Researcher: What surface does this nanobody cover on its target, a recombinase family protein from Vibrio vulnificus?

Target: MKLGLIADDRDRDIQMRALCPVCDEVVVGDMTLLLSRLSPSDVVLVWRIDKLGRSLDELSKRIKDVHSAGAEVRFLHEHVSSRDLEVSQLIEVMRKLEV

Starting nanobody, numbered sequentially rather than by an antibody scheme: QVQLVETGGGLVQTGGSLRLSCKASGRTISSYTMGWFRQAPGKERDFVAKISGSGSSTTYADSVKGRFTISRDNASNMVYLLMNNLKPEDTAVYYCAAVHESIIPIRNTGSRYYWGQGTQVTVSS

Co-folded model of the target and the binder:
């Protein structure tokens, strides 16, 4: 299943417009609810990387939680996946530099 | 968790009426989009009607518009489907469904709902 995650912010309408054509359902603003709905092989679609997390720690944790459920995140604007080697390595390095 | 139990199914003559009820338990349904689906033998489960958490927005399948009415009573944790002018084509197992309102289903059949066990409706000619 393709699940969209929308940050409940001022960009809600553009996120919805980007995600509606490609998702089976969309979750607004509730990561805990999203995680509870995931099954293995599901894909989480997010418009832009910054809509998944406000900090590198939050972003890293949320990607880890999605991967623990057997799913992946795809970012539409950046055209990348959370399972891409370059993306996961970059996020981990940036998170460590934040500490 | 939400558990759903349907009642009110049965045998009715063409042109008759039935009212289906869905009792929800485990959580209050005021934050849930509620719906009715139906499945005839050998067919896929079809959308019938849905109602928003507040009850302010309703949507119907074209085949039931003007004949069926969905309603809810959040105080009693109940959802209803009033079925008027029933036709043999309405014969199916009717399912109550629930999904949290923070989830916006894009496809009525593609979303993961909580489901009831179903109640049989049979419309004789």
């Amino acid at each position: 299943m393709k699940l969209g995650l929308i940050a409940d912010d001022r960009d809600r309408d553009i996120q919805m417009r980007a995600l509606c054509p490609v998702c089976d359902e969309v979750v607004v603003g509730d990561m805990t609810l999203l995680l509870s709905r995931l099954s293995p092989s599901d894909v989480v679609l997010v418009w832009r990387i910054d809509k998944l997390g406000r900090s590198l720690d939050e972003l890293s944790k949320r990607i880890k939680d999605v991967h623990s459920a057997g799913a992946e995140v795809r970012f539409l604007h950046e055209h990348v996946s959370s399972r891409d080697l370059e993306v996961s390595q970059l996020i981990e390095v940036m998170r460590k530099l934040e500490v | 968790q939400v558990q759903l139990v349907e009642t009110g199914g049965g045998l009715v003559q063409t042109g008759g009426s039935l009212r289906l009820s869905c009792k929800a338990s485990g959580r209050t349904i005021s934050s849930y989009t509620m719906g009715w689906f139906r499945q005839a033998p050998g067919k896929e489960r079809d959308f019938v009607a849905k109602i928003s958490g507040s009850g302010s927005s309703t949507t119907y399948a074209d085949s039931v518009k003007g004949r069926f009415t969905i309603s809810r009573d959040n105080a009693s944790n109940m959802v209803y489907l009033l079925m008027n002018n029933l036709k043999p084509e309405d014969t199916a197992v009717y399912y109550c469904a629930a999904v949290h309102e923070s989830i916006i289903p894009i496809r009525n059949t593609g979303s993961r709902y909580y489901w009831g066990q179903g109640t049989q409706v049979t419309v004789s000619s």

Modeller: It covers an exposed strand and the neighbouring loops and helices. The nanobody's CDR3 loop pairs backbone to backbone with target D24, V26 and V28, and leans against L33 and R37 in a helix. All structures and outcomes here are computed predictions, not measurements.

Researcher: With that design as the template, what does the nanobody mutation S to N at position 111 do?

Modeller: It makes binding less likely, by the model. Binder S111 only grazes target D24 and E25, yet with asparagine no reliable pose emerges. Such faint contacts don't explain the loss.

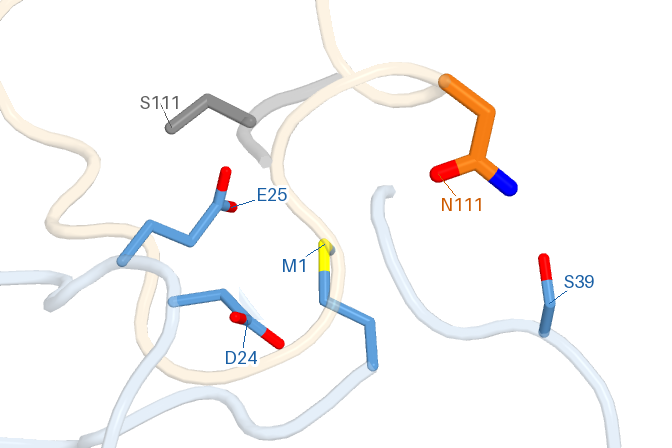
S to N at 111, overlaid on the template's pose near target D24 and E25, with the old side chain gray, the new one orange and target residues blue. Each close-up shows one of several predicted models, with close polar atoms joined by dashes; some don't hold up in repeat predictions, and the text doesn't count them.

Researcher: And V to P at position 99, with S to T at 111?

Modeller: That variant is far less likely to bind, by the model. Binder V99 merely brushes target R37, and the variant cannot be placed with confidence. Proline might distort the base of CDR3, but either mutation could be responsible.

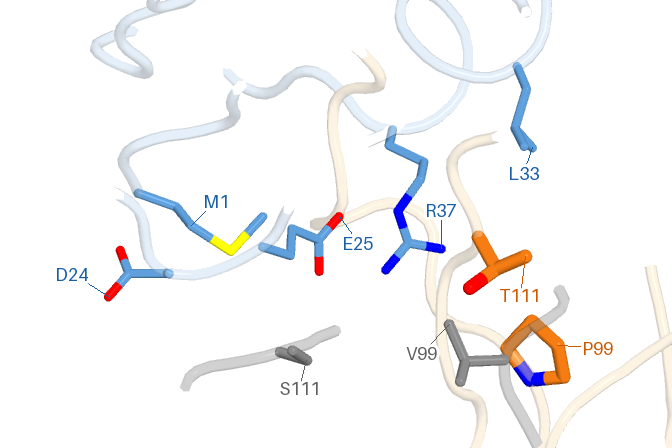
V to P at 99 and S to T at 111, overlaid on the template's pose near target D24, E25 and R37.

Researcher: What about I to A at position 104 and R to T at 107?

Modeller: The predicted chance of binding falls sharply. In the template, binder I104 pairs with the backbone of target V26 and rests on V28, while R107 pairs with D24. The variant's pose is uncertain. Alanine offers less hydrophobic surface, though its effect is not isolated.

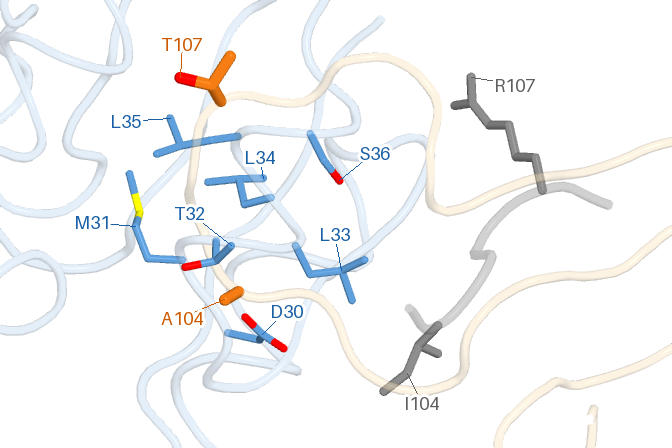
I to A at 104 and R to T at 107, overlaid on the template's pose, with target D30 through S36.

Researcher: Suppose it is I to W at position 104, with S to R at 111?

Modeller: Binding becomes much less likely, by the model, with no dependable pose. Tryptophan may be too bulky where isoleucine meets target V28, but arginine also replaces a small residue near D24 and E25.

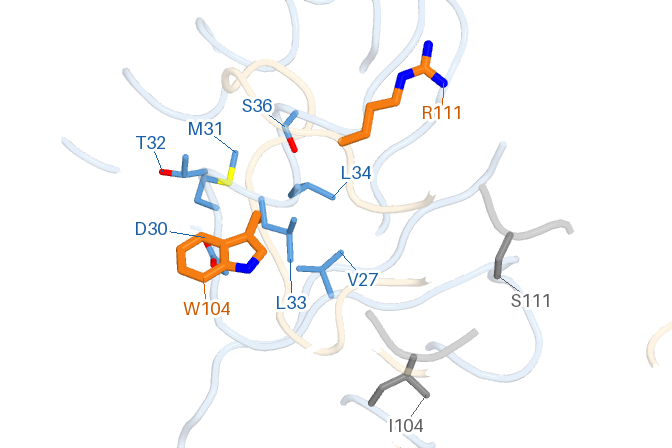
I to W at 104 and S to R at 111, overlaid on the template's pose, with target V27, D30 and L33.

Researcher: How does R to Q at position 107 fare alone?

Modeller: The model finds it far less likely to bind and settles on no pose. Binder R107 bonds to target D24 through its backbone, which glutamine could also do, so that contact leaves the result unexplained.

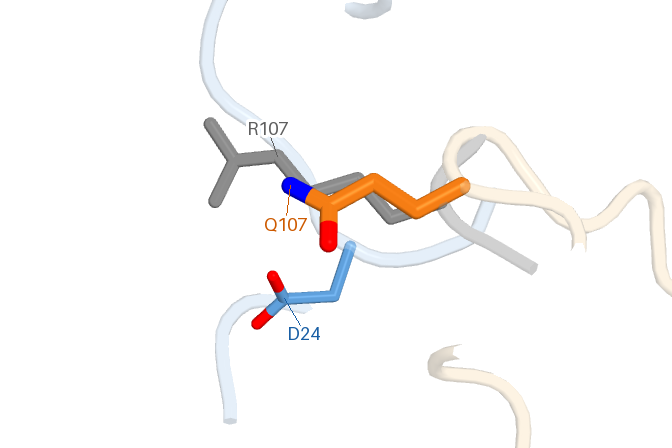
R to Q at 107, with target D24.

Researcher: What of S to D at position 102 and R to L at 112?

Modeller: This pair is predicted to be much less likely to bind. Binder S102 pairs with the backbone of target V28. R112 touches M1, hydrogen-bonds with E25 and R37, and forms a salt bridge with D42. The variant has no trustworthy pose. Aspartate near acidic target D30 could be unfavorable, as could leucine in a polar spot.

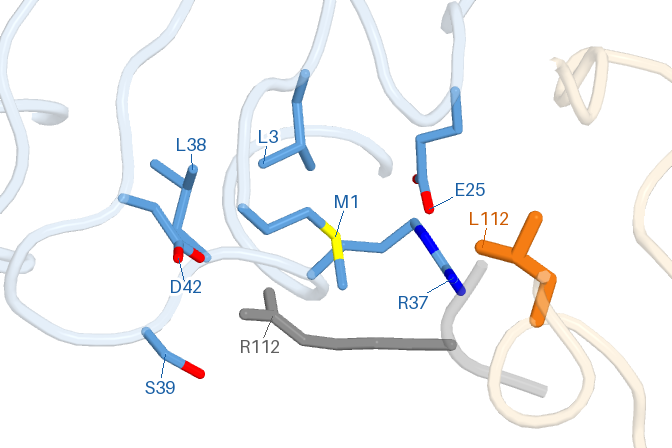
R to L at 112, with target M1, E25, R37 and D42.

Researcher: And S to Y at position 111?

Modeller: Less likely to bind, by the model, and its placement is unclear. Both asparagine and tyrosine do worse than serine beside target D24 and E25, so perhaps the loop needs a small residue here.

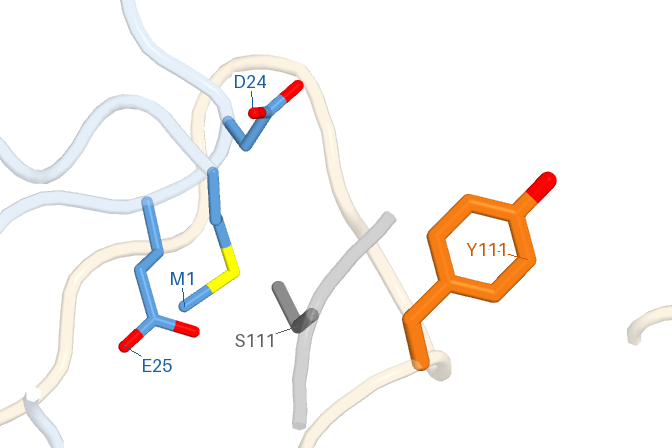
S to Y at 111, overlaid on the template's pose near target M1, D24 and E25.

Researcher: What happens with S to K at position 102?

Modeller: The variant is more likely to bind, by the model, and becomes the template. Lysine keeps the backbone bond to target V28 and also reaches D30, lying against it and forming a salt bridge. That charge pairing probably explains the gain.

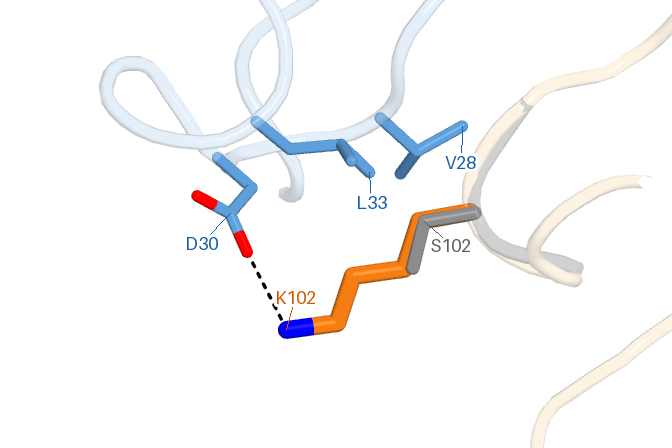
S to K at 102, with target V28, D30 and L33.

Researcher: What about I to V at position 103, with R to S at 112?

Modeller: Together they make binding more likely, by the model, and both carry forward. Valine still nestles against target E25, L33 and R37. Serine gives up M1 and the D42 salt bridge, but hydrogen-bonds to E25 and, through its backbone, to R37. Binder R107 also settles against D24. The salt bridge seems dispensable, though neither mutation can be credited alone.

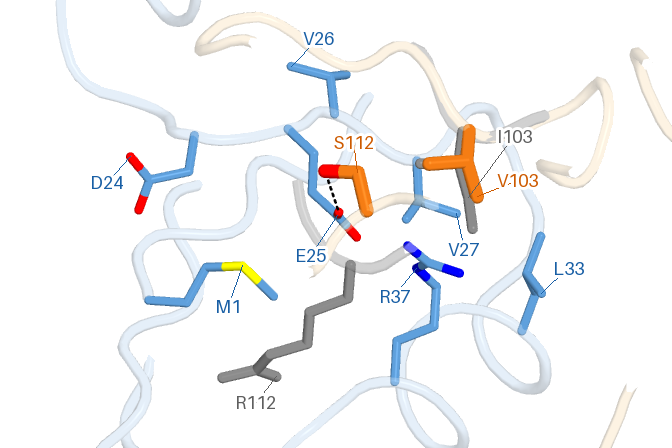
I to V at 103 and R to S at 112, with target E25, L33 and R37.

Researcher: Then R to G at position 107 and S to A at 112?

Modeller: The model rates that less likely to bind. In this template, binder R107 bonds to the backbones of target C20, P21 and D24, whereas glycine makes no lasting contact. Alanine keeps the backbone bond to R37 but has no hydroxyl for E25. This variant alone cannot say which loss matters.

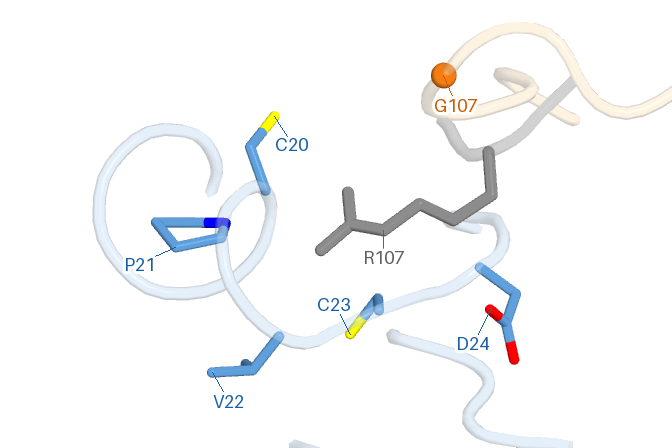
R to G at 107, with target C20 through D24.

Researcher: And V to P at position 103, with R to H at 107?

Modeller: Predicted binding becomes far less likely, and no convincing pose remains. Proline could bend the stretch that holds binder V103 against target E25, L33 and R37, while histidine lacks arginine's reach toward C20 and P21. Their effects cannot be separated.

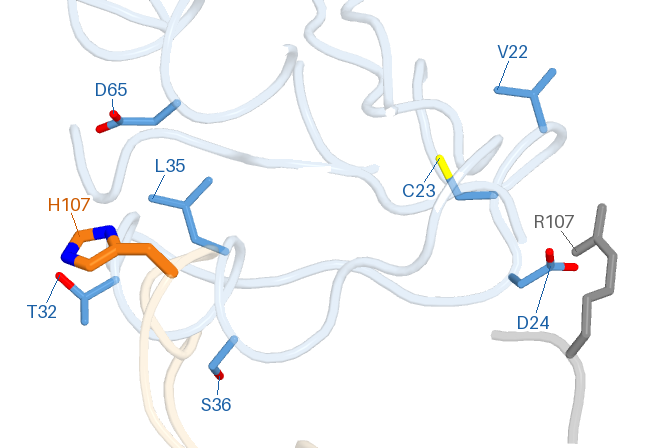
R to H at 107, overlaid on the template's pose, with target V22, C23 and D24.

Researcher: How about I to M at position 106 and S to K at 112?

Modeller: This variant is less likely to bind, by the model. Methionine retains target C20, D24 and V26 but trades E25 for C23. Lysine keeps the R37 bond and loses the one to E25, despite its complementary charge. Binder I104 gains packing against V26, while R107 lets go of P21 and D24. The loop seems to shift, through either mutation or both.

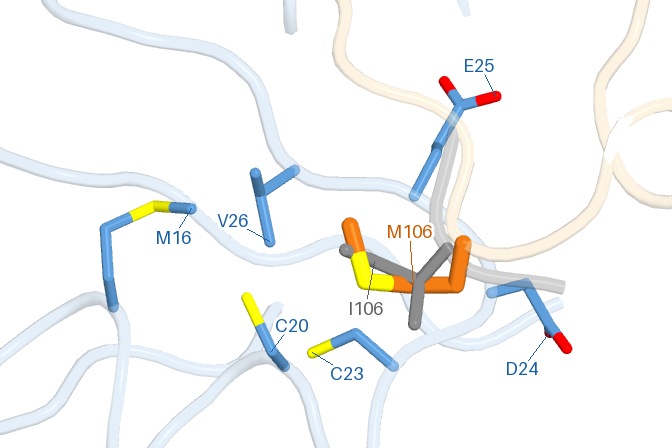
I to M at 106, with target C20, C23, D24, E25 and V26.

Researcher: What do H to D at position 100 and I to N at 106 give?

Modeller: A variant much less likely to bind, by the model, and without a credible pose. Binder H100 rests on target L33, and I106 covers C20, V26 and the residues just before V26. Both mutations put strongly polar groups against hydrophobic surface, a plausible cost at either site.

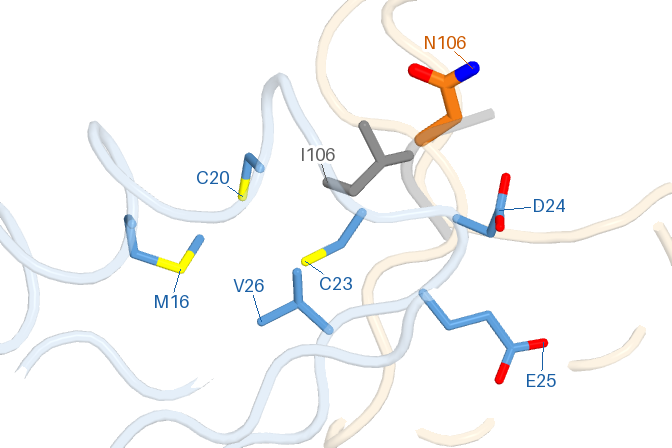
I to N at 106, with target C20, D24, E25 and V26.

Researcher: And S to W at position 112?

Modeller: By the model, the likelihood of binding drops steeply. Tryptophan holds no stable contact, and binder S111 takes over the bonds to target E25 and R37. The large ring apparently doesn't fit, pushing the loop out of register.

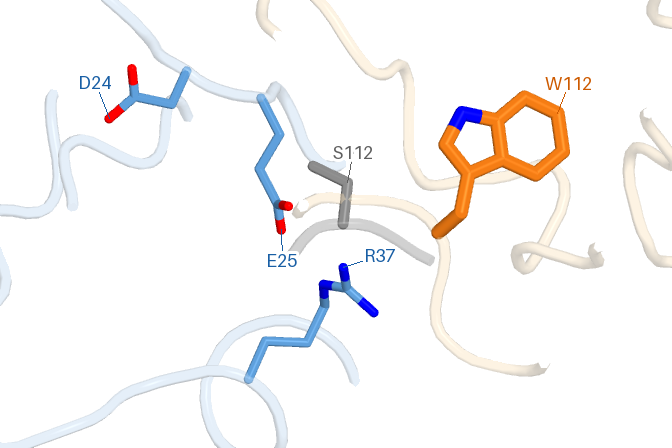
S to W at 112, with target D24, E25 and R37.

Researcher: What does R to G at position 107 do by itself?

Modeller: It is about as likely to bind, by the model, and the template stays. Glycine loses the contacts with target C20, P21 and D24, so they appear dispensable here. That points to S to A at 112, and its lost E25 bond, as the cost in the earlier pairing. Why glutamine fared so poorly at 107 in the starting design remains unclear.

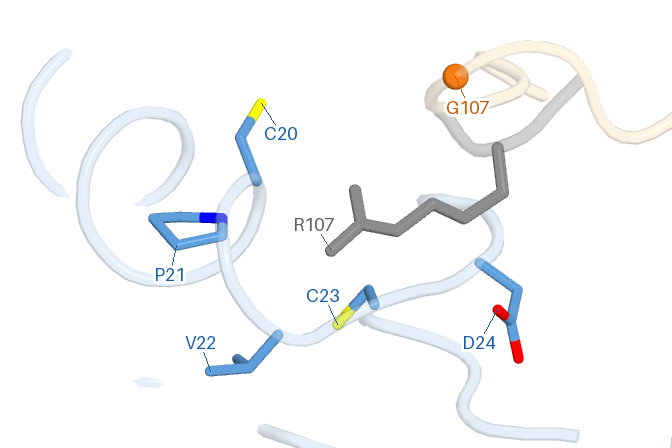
R to G at 107, with target C20, P21 and D24.

Researcher: What about G to S at position 53 and K to R at 102?

Modeller: The model makes this variant more likely to bind, and it becomes the template. Binder position 53, in CDR2, has no persistent target contact either way. Arginine exchanges the D30 salt bridge for one with target D8, keeps the backbone pairing with V28, and adds packing and another hydrogen bond there. This suggests arginine drives the gain, but an indirect effect from serine remains possible.

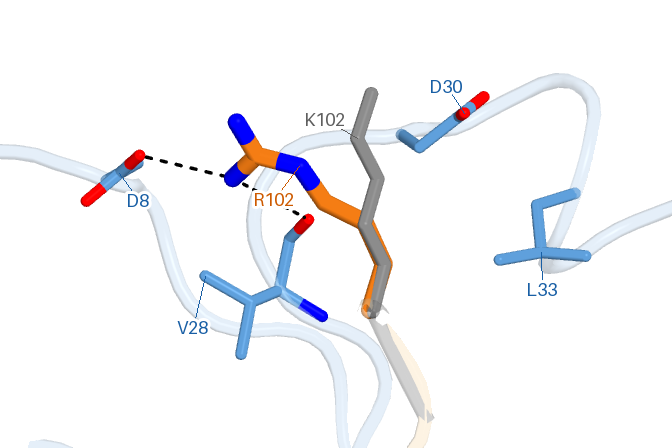
K to R at 102, with target D8, V28 and D30.

Researcher: And V to A at position 103, with P to L at 105?

Modeller: That is far less likely to bind, by the model, and the pose is unresolved. Alanine would fill less of the space among target E25, L33 and R37. Binder P105 only skims D24 and E25, but its ring may help shape the loop. Either could matter.

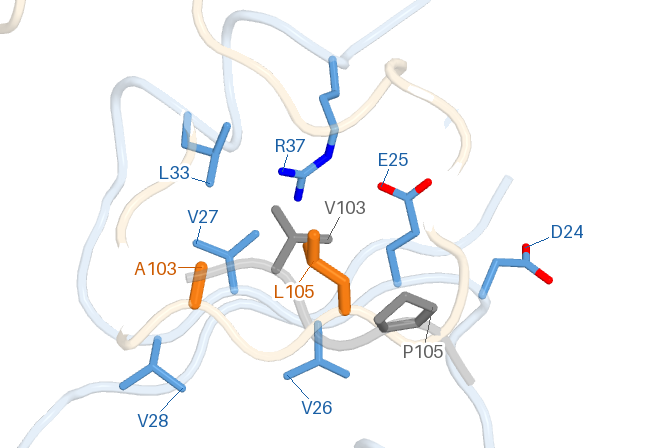
V to A at 103 and P to L at 105, with target D24, E25, L33 and R37.

Researcher: Which design comes out best overall?

Modeller: The one carrying G to S at 53, S to R at 102, I to V at 103 and R to S at 112. It is far more likely to bind than the start, by the model, though its predicted interface is only moderately confident.

Final nanobody: QVQLVETGGGLVQTGGSLRLSCKASGRTISSYTMGWFRQAPGKERDFVAKISSSGSSTTYADSVKGRFTISRDNASNMVYLLMNNLKPEDTAVYYCAAVHERVIPIRNTGSSYYWGQGTQVTVSS

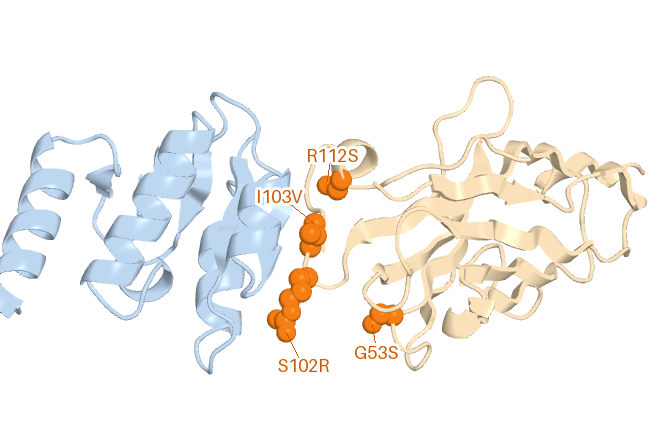
The final complex, with the target pale blue, the nanobody pale orange and side chains that differ from the start as orange spheres.

Researcher: So what does this target want from a binder?

Modeller: The predictions favor a CDR3 that pairs with the target's strand edge, with binder 102, 104 and 106 meeting V28, V26 and D24. Position 102 suits a long, positive side chain that reaches target D8 or D30. Branched hydrophobic residues fit at 103, against L33 and R37, at 104, against M16 and V28, and at 106, against C20 and V26. Binder H100 also covers L33. At 112, serine's small hydroxyl suits target E25, while 107 accepts arginine or glycine.

The predictions disfavor tryptophan or alanine at 112, larger residues at 111 and, at least in the starting design, glutamine at 107. They also caution against adding or removing prolines in CDR3, or making its hydrophobic contacts polar, though that evidence comes only from paired mutations.